# Refining a minibinder against a molybdopterin synthase sulfur carrier subunit

The starting design was a helical minibinder of 92 residues, and its target was the molybdopterin synthase sulfur carrier subunit from Nitrososphaerota. All structures and binding effects described here came from computation, not from experiment.

Target sequence: MARVKLIMTSTLAMYLNSERELHLEASSVRELLSQLSERFGDAFRQRVLDENGKPKSFVVLYVNGKNIHFAEGLDTKLNDGDEVLILPAIGGGILKSQ

Starting binder sequence: SEKARRRLEELRPPLVRDYRRRARRALARARRSGASEEKIDYVSLLLKFGALGFIQEYAPQFIKLLERGASEEEVRREFNRRADEKFDAIVN

A model of the two together, with the target as the first chain:
Amino acid sequence: MARVKLIMTSTLAMYLNSERELHLEASSVRELLSQLSERFGDAFRQRVLDENGKPKSFVVLYVNGKNIHFAEGLDTKLNDGDEVLILPAIGGGILKSQ
Amino acid sequence: SEKARRRLEELRPPLVRDYRRRARRALARARRSGASEEKIDYVSLLLKFGALGFIQEYAPQFIKLLERGASEEEVRREFNRRADEKFDAIVN
């Protein structure tokens, strides 16, 4: 388990009634998303995840500034001190909001 | 090509600095023009976290430019143009 900092847009954090920066323990991006889904429930799932539990196409995840698409995707490993950013497109991807 | 990929990798530090400089300028402009808090927040996050992802997104085009004989200066010019377009689209 690695201690990581999760950073969200102010809009997403406001929707979740959360601080913008959270400290969490997770060994992978997949585990981190699972913990967030458990913690915030449907509010998180509806904004961030598709029906298969994967990030929506207009949501980008970065680990230390590197888009996970160019790493190992959801299986990207997390290390102590890593910073993870969840970045939905402005407007939440209008055509992809459902 | 491997050679072009390595040349692009050597450009990464100056490209990161260029991206961040342009993000800072865009952020300052957004604040002066009264842009929404959402836009200001988004640019602020890109300033802190967005440079490497932006480089990755456009890497294929820059590799092609280098393979076609473009100078590193031409790649930086094109990178900066695209960065300005991105920030202008967000702020305006």

The binder lay against the target along its second helix. At one end of the contact, binder D41 formed hydrogen bonds with target S10 and a salt bridge with target R20. In the middle, binder Y42, L45, L46 and F49 covered a largely nonpolar patch around target strand residues I7, L85 and L87. Farther along, binder L52, G53 and Q56 met the target loop containing G65, K66, N67 and F70.

Each step made one or two substitutions in the working design, meaning the best design up to that point, and was compared with it.

## 1. D41P

D41P in the binder's second helix was predicted to be very harmful. The aspartate had hydrogen-bonded to the side chain and backbone of target S10 and paired with target R20, whereas the variant could not be placed reliably on the target. Proline offers no charge or side-chain hydrogen bonding, and it also tends to disrupt helices, so either effect could have been responsible. D41 was kept.

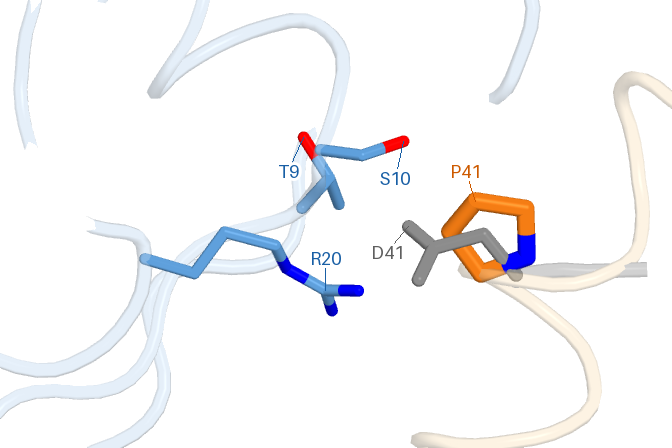
D41P laid onto the earlier design's pose near target T9, S10 and R20, with the old side chain in gray, the new one in orange and target residues in blue. Here and below, any dashes link polar atoms that lie close in one sampled model; the text counts only contacts that most of the models share.

## 2. L45N

With L45N, predicted binding was far weaker. The binder's leucine had rested against target T9, L85 and L87, in the middle of the nonpolar patch, and no dependable complex emerged with asparagine. Burying an amide costs it its hydrogen bonds to water, and this surface probably offered little in return. The substitution was dropped.

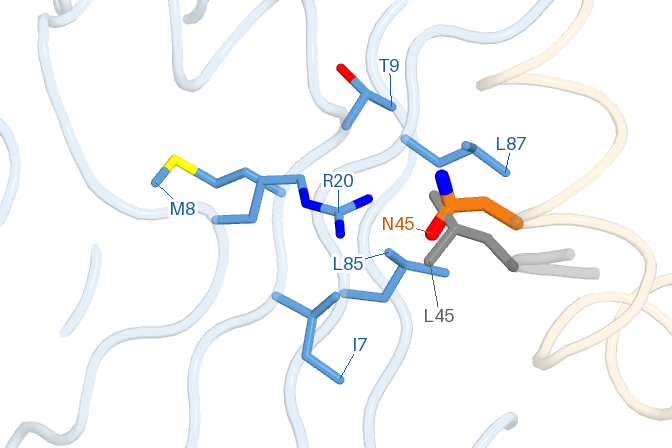
L45N with nearby target residues, including T9, L85 and L87.

## 3. L52F and G53H

The binder carrying both L52F and G53H was expected to be a much weaker binder than the working design. L52 had touched target G65, while G53 had formed a backbone-to-backbone hydrogen bond with that same residue. The variant's position on the target was uncertain.

A hydrogen bond between backbones requires a close approach, and two new rings may have crowded the target loop. Their separate effects could not be told apart, and neither was retained.

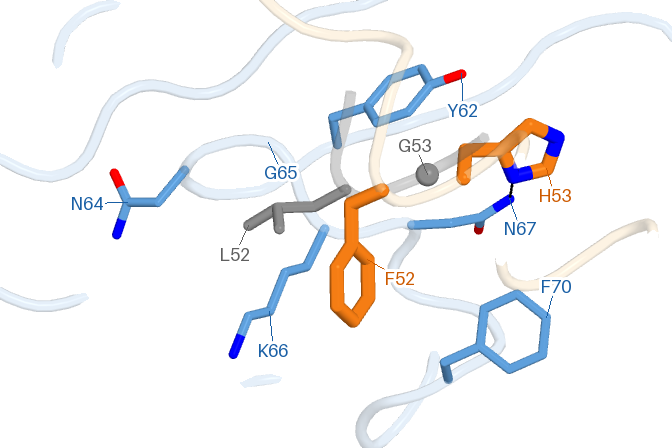
L52F and G53H beside target Y62, G65, K66 and N67.

## 4. E38D

Shortening a binder side chain in the second helix with E38D was computed to be unfavorable. The glutamate had only grazed target T11, I90 and G91, yet the aspartate variant lacked a convincing binding mode. Such light contacts did not explain the result. Aspartate has the same charge but less reach and a lower helix propensity, either of which might have mattered. E38 stayed.

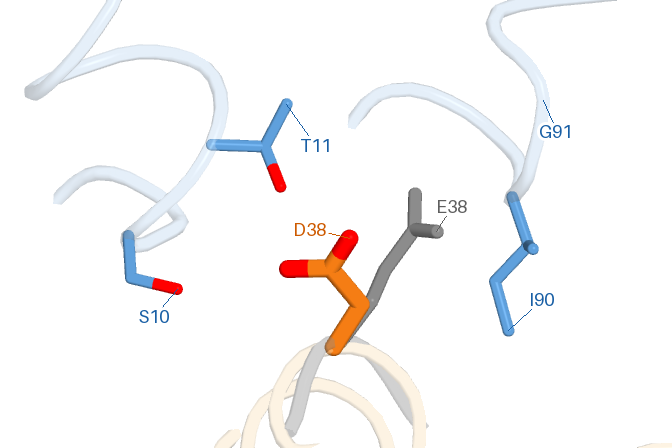
E38D laid onto the earlier design's pose near target T11, I90 and G91.

## 5. L45I

L45I was predicted to make the binder bind far more weakly. The leucine's packing against target T9, L85 and L87 gave way to a complex that could not be modelled with confidence.

Isoleucine matches leucine in size and is similarly hydrophobic, but it branches closer to the backbone. Together with the asparagine result, this suggested that the site needed a particular shape as well as a nonpolar group. The working design kept leucine.

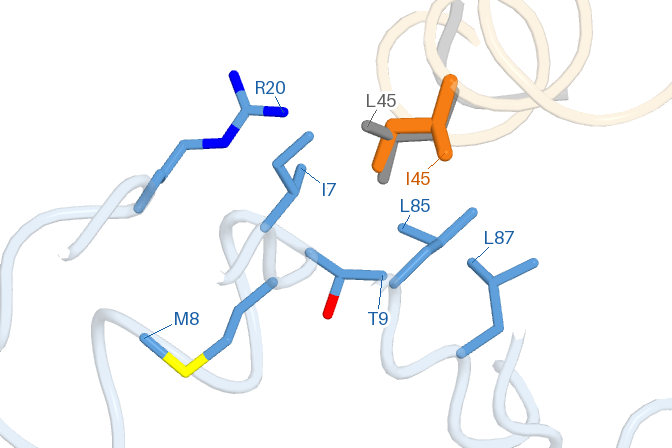
L45I facing target I7, T9, L85 and L87.

## 6. G53S

G53S was expected to give a stronger binder. Where the binder's glycine had hydrogen-bonded to the backbone of target G65, serine packed against target Y62 and hydrogen-bonded to the backbone of target N67. Elsewhere, binder D41 lost its bond to the side chain of target S10 but kept the one to its backbone.

Serine was apparently small enough for this close approach while adding surface and a hydroxyl group. It also suits a helix somewhat better than glycine does. This variant became the working design.

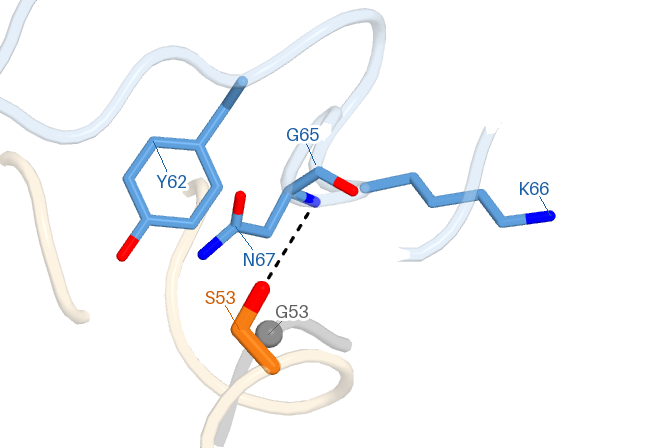
G53S next to target Y62, G65, K66 and N67.

## 7. K86Y

K86Y, in the binder's third helix, was predicted to be helpful. The lysine had made no consistent contact with the target. Tyrosine lay against G93 and L95 in the target's C-terminal tail and hydrogen-bonded to the G93 backbone. Other binder residues joined in, with Y42 reaching target G93, and F54 and E57 reaching target L95.

Glycine leaves the backbone accessible, which suits a flat ring bearing a polar group. The tyrosine may thus have helped settle the tail against both binder helices. K86Y was carried forward.

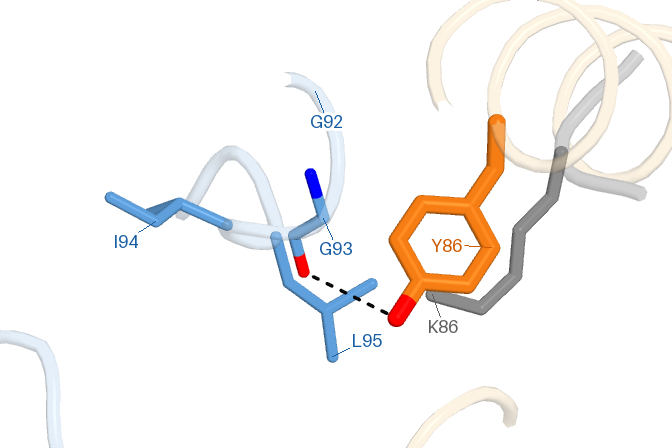
K86Y alongside target G92, G93, I94 and L95.

## 8. Y42L and Y58W

Making Y42L and Y58W together in the binder's second helix was computed to be strongly unfavorable. Y42 had spread across target L87, A89, I90 and G93, while Y58 had packed against target K96 and hydrogen-bonded to its backbone. No trustworthy arrangement was found for the variant.

Leucine would cover less surface than tyrosine, and tryptophan would bring a larger ring without the hydroxyl. Either change could have disturbed the hold on the target's last strand and tail. Both tyrosines were retained.

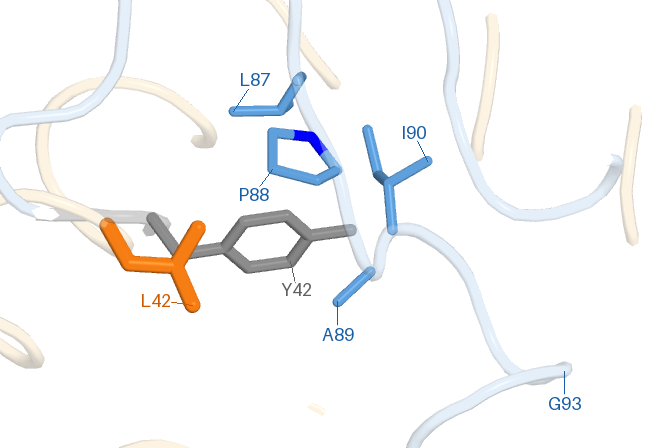
Y42L near target L87, A89, I90 and G93.

## 9. F49Y and Q61N

Predicted binding was stronger when the binder received F49Y and Q61N. In the working design, F49 had touched target I7, G65 and L85. Tyrosine kept the L85 contact, gave up the others, and both packed against and hydrogen-bonded to target E83. At binder position 61, the shorter asparagine lost the glutamine's contact with target Q98.

A tyrosine suits the boundary between a nonpolar patch and an acidic residue, since its ring can cover one while its hydroxyl meets the other. That was a plausible source of the gain, although neither substitution was tested alone. Both entered the working design.

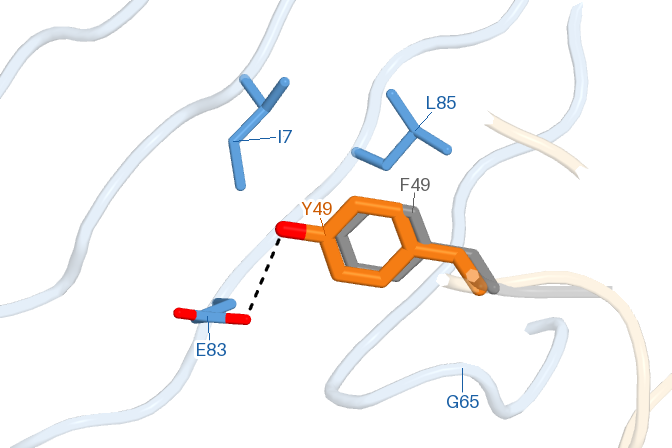
F49Y among target I7, G65, E83 and L85.

## 10. D41R

Reversing a binder charge with D41R was predicted to be severely harmful. The aspartate had still been holding the backbone of target S10 and the side chain of target R20, and with arginine the complex was no longer well defined. A long, positive side chain would forfeit the salt bridge and could repel R20. As with proline, the loss of the carboxylate was a likely cause. The substitution was discarded.

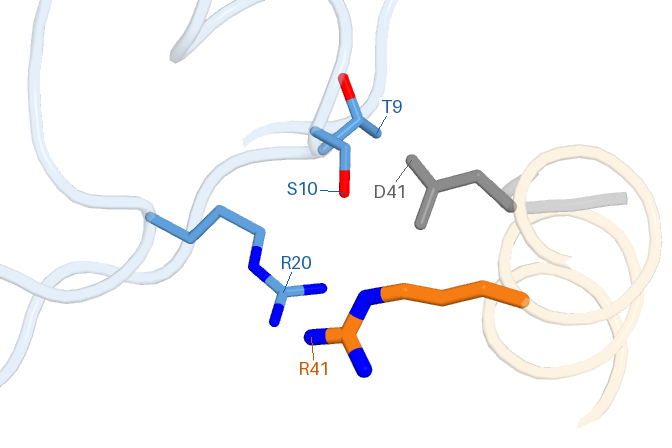
D41R laid beside target T9, S10 and R20.

## 11. L45F and E57R

With L45F and E57R, the design was expected to be a far weaker binder. Binder L45 had fitted against target T9, L85 and L87. Binder E57 had touched target F70, L95 and S97 and hydrogen-bonded to S97. The variant did not settle into a reliable position.

Phenylalanine may have been too bulky for a site that had already rejected isoleucine, but arginine could also have upset the tail contacts. The pair left this unresolved, and neither was kept.

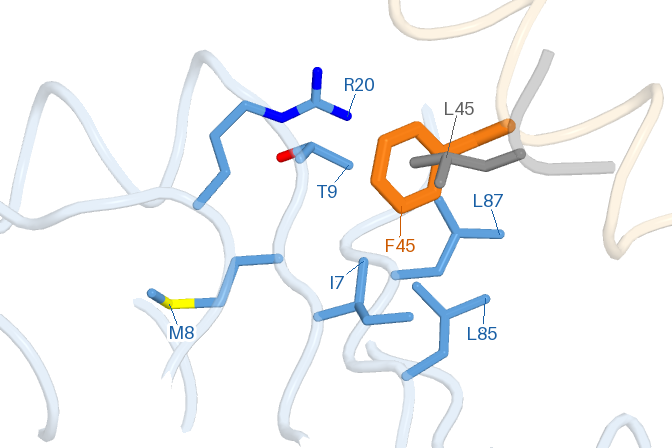
L45F opposite target T9, L85 and L87.

## 12. L52E

The L52E binder was predicted to bind more weakly. Leucine had by then only brushed target N64 and G65, and glutamate just reached G65. The clearer change was next door, where binder S53 lost the hydrogen bonds it made in the working design to the backbones of target G65 and N67.

A charge without a partner may have shifted the helix relative to this loop. A residue with little contact of its own could therefore still matter to its neighbors. L52 remained.

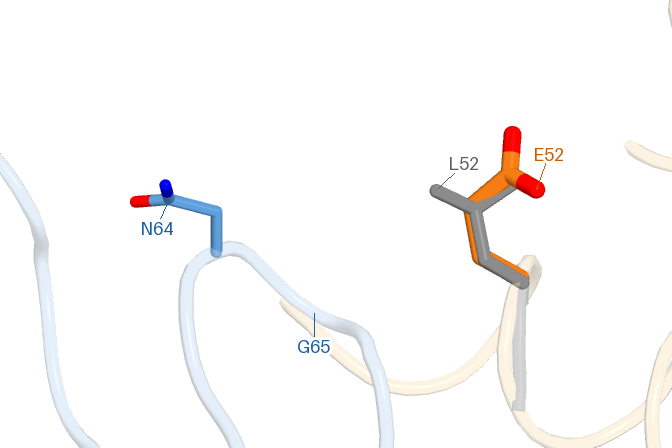
L52E close to target N64 and G65.

## 13. Y49K and Y58F

Predicted binding was much weaker with Y49K and Y58F in the binder. Y49 had hydrogen-bonded to target E83 and packed against E83 and L85. Y58 had hydrogen-bonded to the backbone of target K96 and lain against K96 and S97. The modelled complex became unreliable.

Lysine could in principle pair with E83, but it lacks a ring to cover L85. Phenylalanine keeps a ring but has no hydroxyl to offer the tail. Either loss might have accounted for the outcome, and the working design was unchanged.

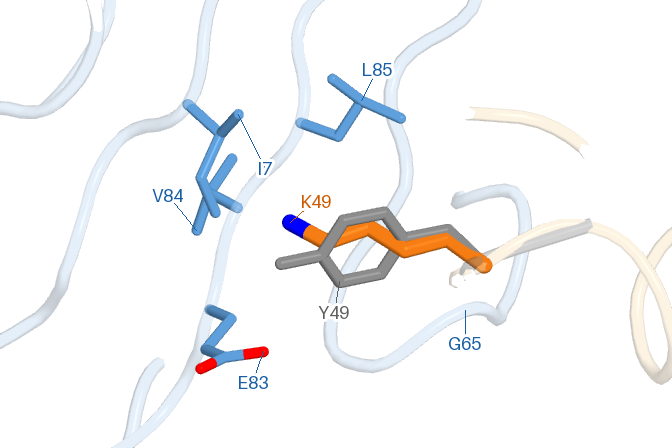
Y49K laid onto the earlier design's pose near target I7, E83 and L85.

## 14. F54Y

F54Y was predicted to be harmless, with no clear benefit. Both residues at this position in the binder's second helix packed against target L95. The ring appeared to supply the contact, and the added hydroxyl found no target partner. The working design kept phenylalanine.

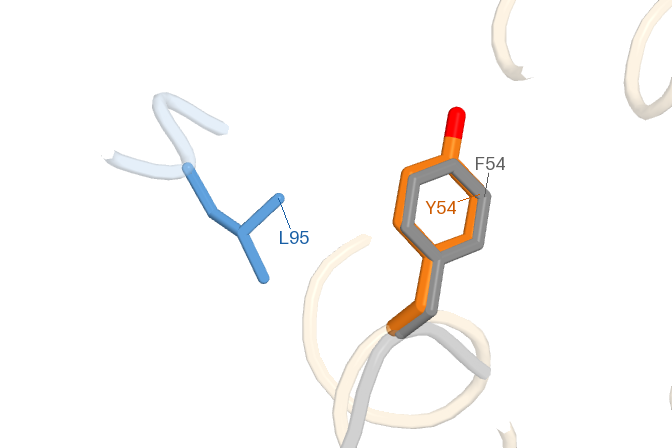
F54Y beside target L95.

## 15. N61K

N61K left predicted binding about the same. The binder's asparagine had no lasting target contact, whereas the longer lysine reached Q98, the last residue of the target. Chain ends are often mobile and exposed to water, so touching this one may have been worth little. N61 was retained.

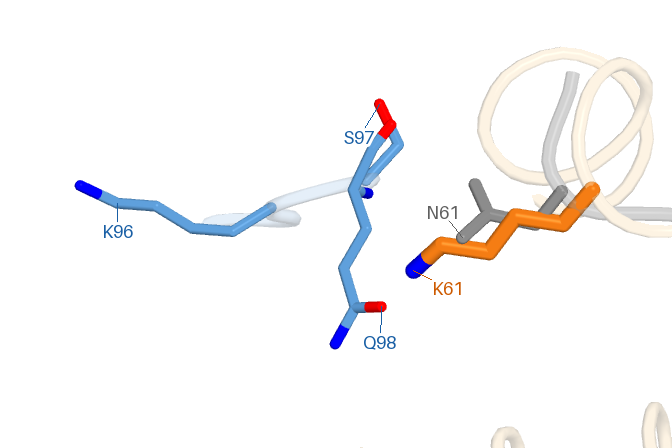
N61K near target K96, S97 and Q98.

## 16. N92Q

The effect of N92Q, at the binder's C terminus, was computed to be essentially neutral. Neither asparagine nor glutamine made a persistent contact with the target, so lengthening the amide side chain had little to act on. It was not adopted.

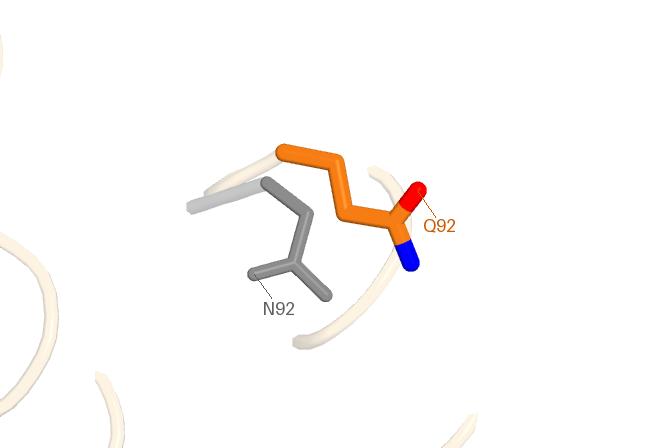
N92Q, with no target residue close enough to be drawn.

## 17. D41L

D41L was computed to be highly unfavorable. The binder's aspartate had bonded to the backbone of target S10 and paired with target R20, and the leucine variant had no credible placement. Leucine is comfortable in a helix, so helix disruption was an unlikely explanation. What it shared with proline and arginine was the absence of a carboxylate, which pointed to the polar interactions themselves. D41 stayed.

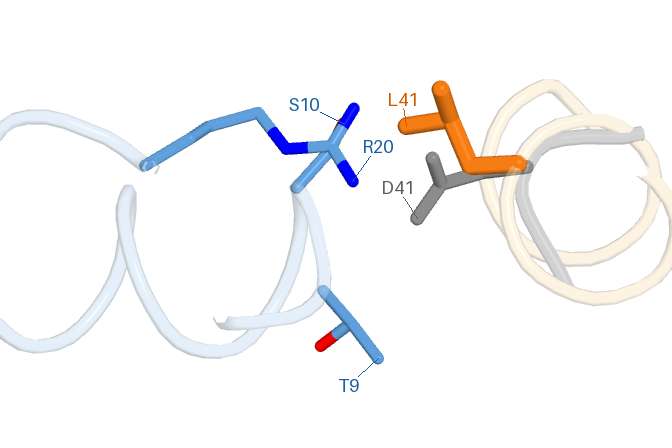
D41L laid onto the earlier design's pose near target T9, S10 and R20.

## The final design

The best design overall was the one from step 9, carrying F49Y, G53S, Q61N and K86Y. It was predicted to bind far more tightly than the starting design, with a confidently modelled interface.

Final binder sequence: SEKARRRLEELRPPLVRDYRRRARRALARARRSGASEEKIDYVSLLLKYGALSFIQEYAPNFIKLLERGASEEEVRREFNRRADEYFDAIVN

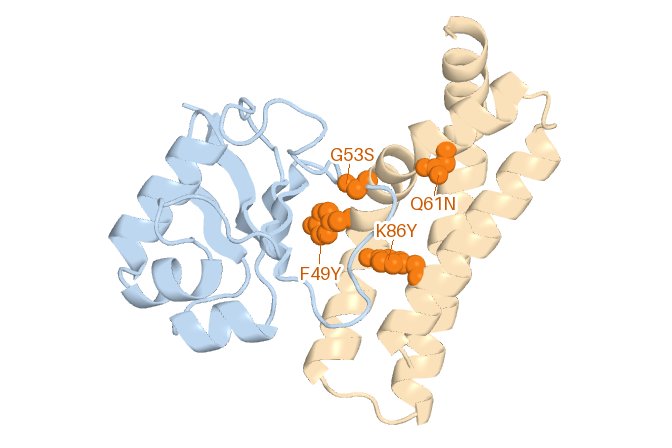
The final complex, with the target in pale blue, the binder in pale orange and the side chains that differ from the start as orange spheres.

## What this target wants from a binder

The predictions favored an aspartate at binder position 41, facing target S10 and R20, and a leucine at position 45, fitted against target T9, L85 and L87. Proline, arginine and leucine at 41 were strongly disfavored, as were asparagine and even isoleucine at 45.

Around these anchors, they favored a small polar serine at binder position 53 for the target's G65 to N67 loop, and a tyrosine at 86 for G93 and L95 in the target's tail. The best design also had a tyrosine at 49, spanning target L85 and E83. Binder Y42, E57 and Y58 helped cover the tail, although the evidence for these and for Y49 came only from paired substitutions. Either phenylalanine or tyrosine served at 54, and the changes tried alone at 61 and 92 made little difference.

The predictions also argued against shortening binder E38 to aspartate, placing a negative charge at 52, or putting rings at both 52 and 53. Overall, they favored preserving the salt bridge and the closely fitted nonpolar center, then adding hydroxyl-bearing side chains where the target offered a hydrogen-bonding partner.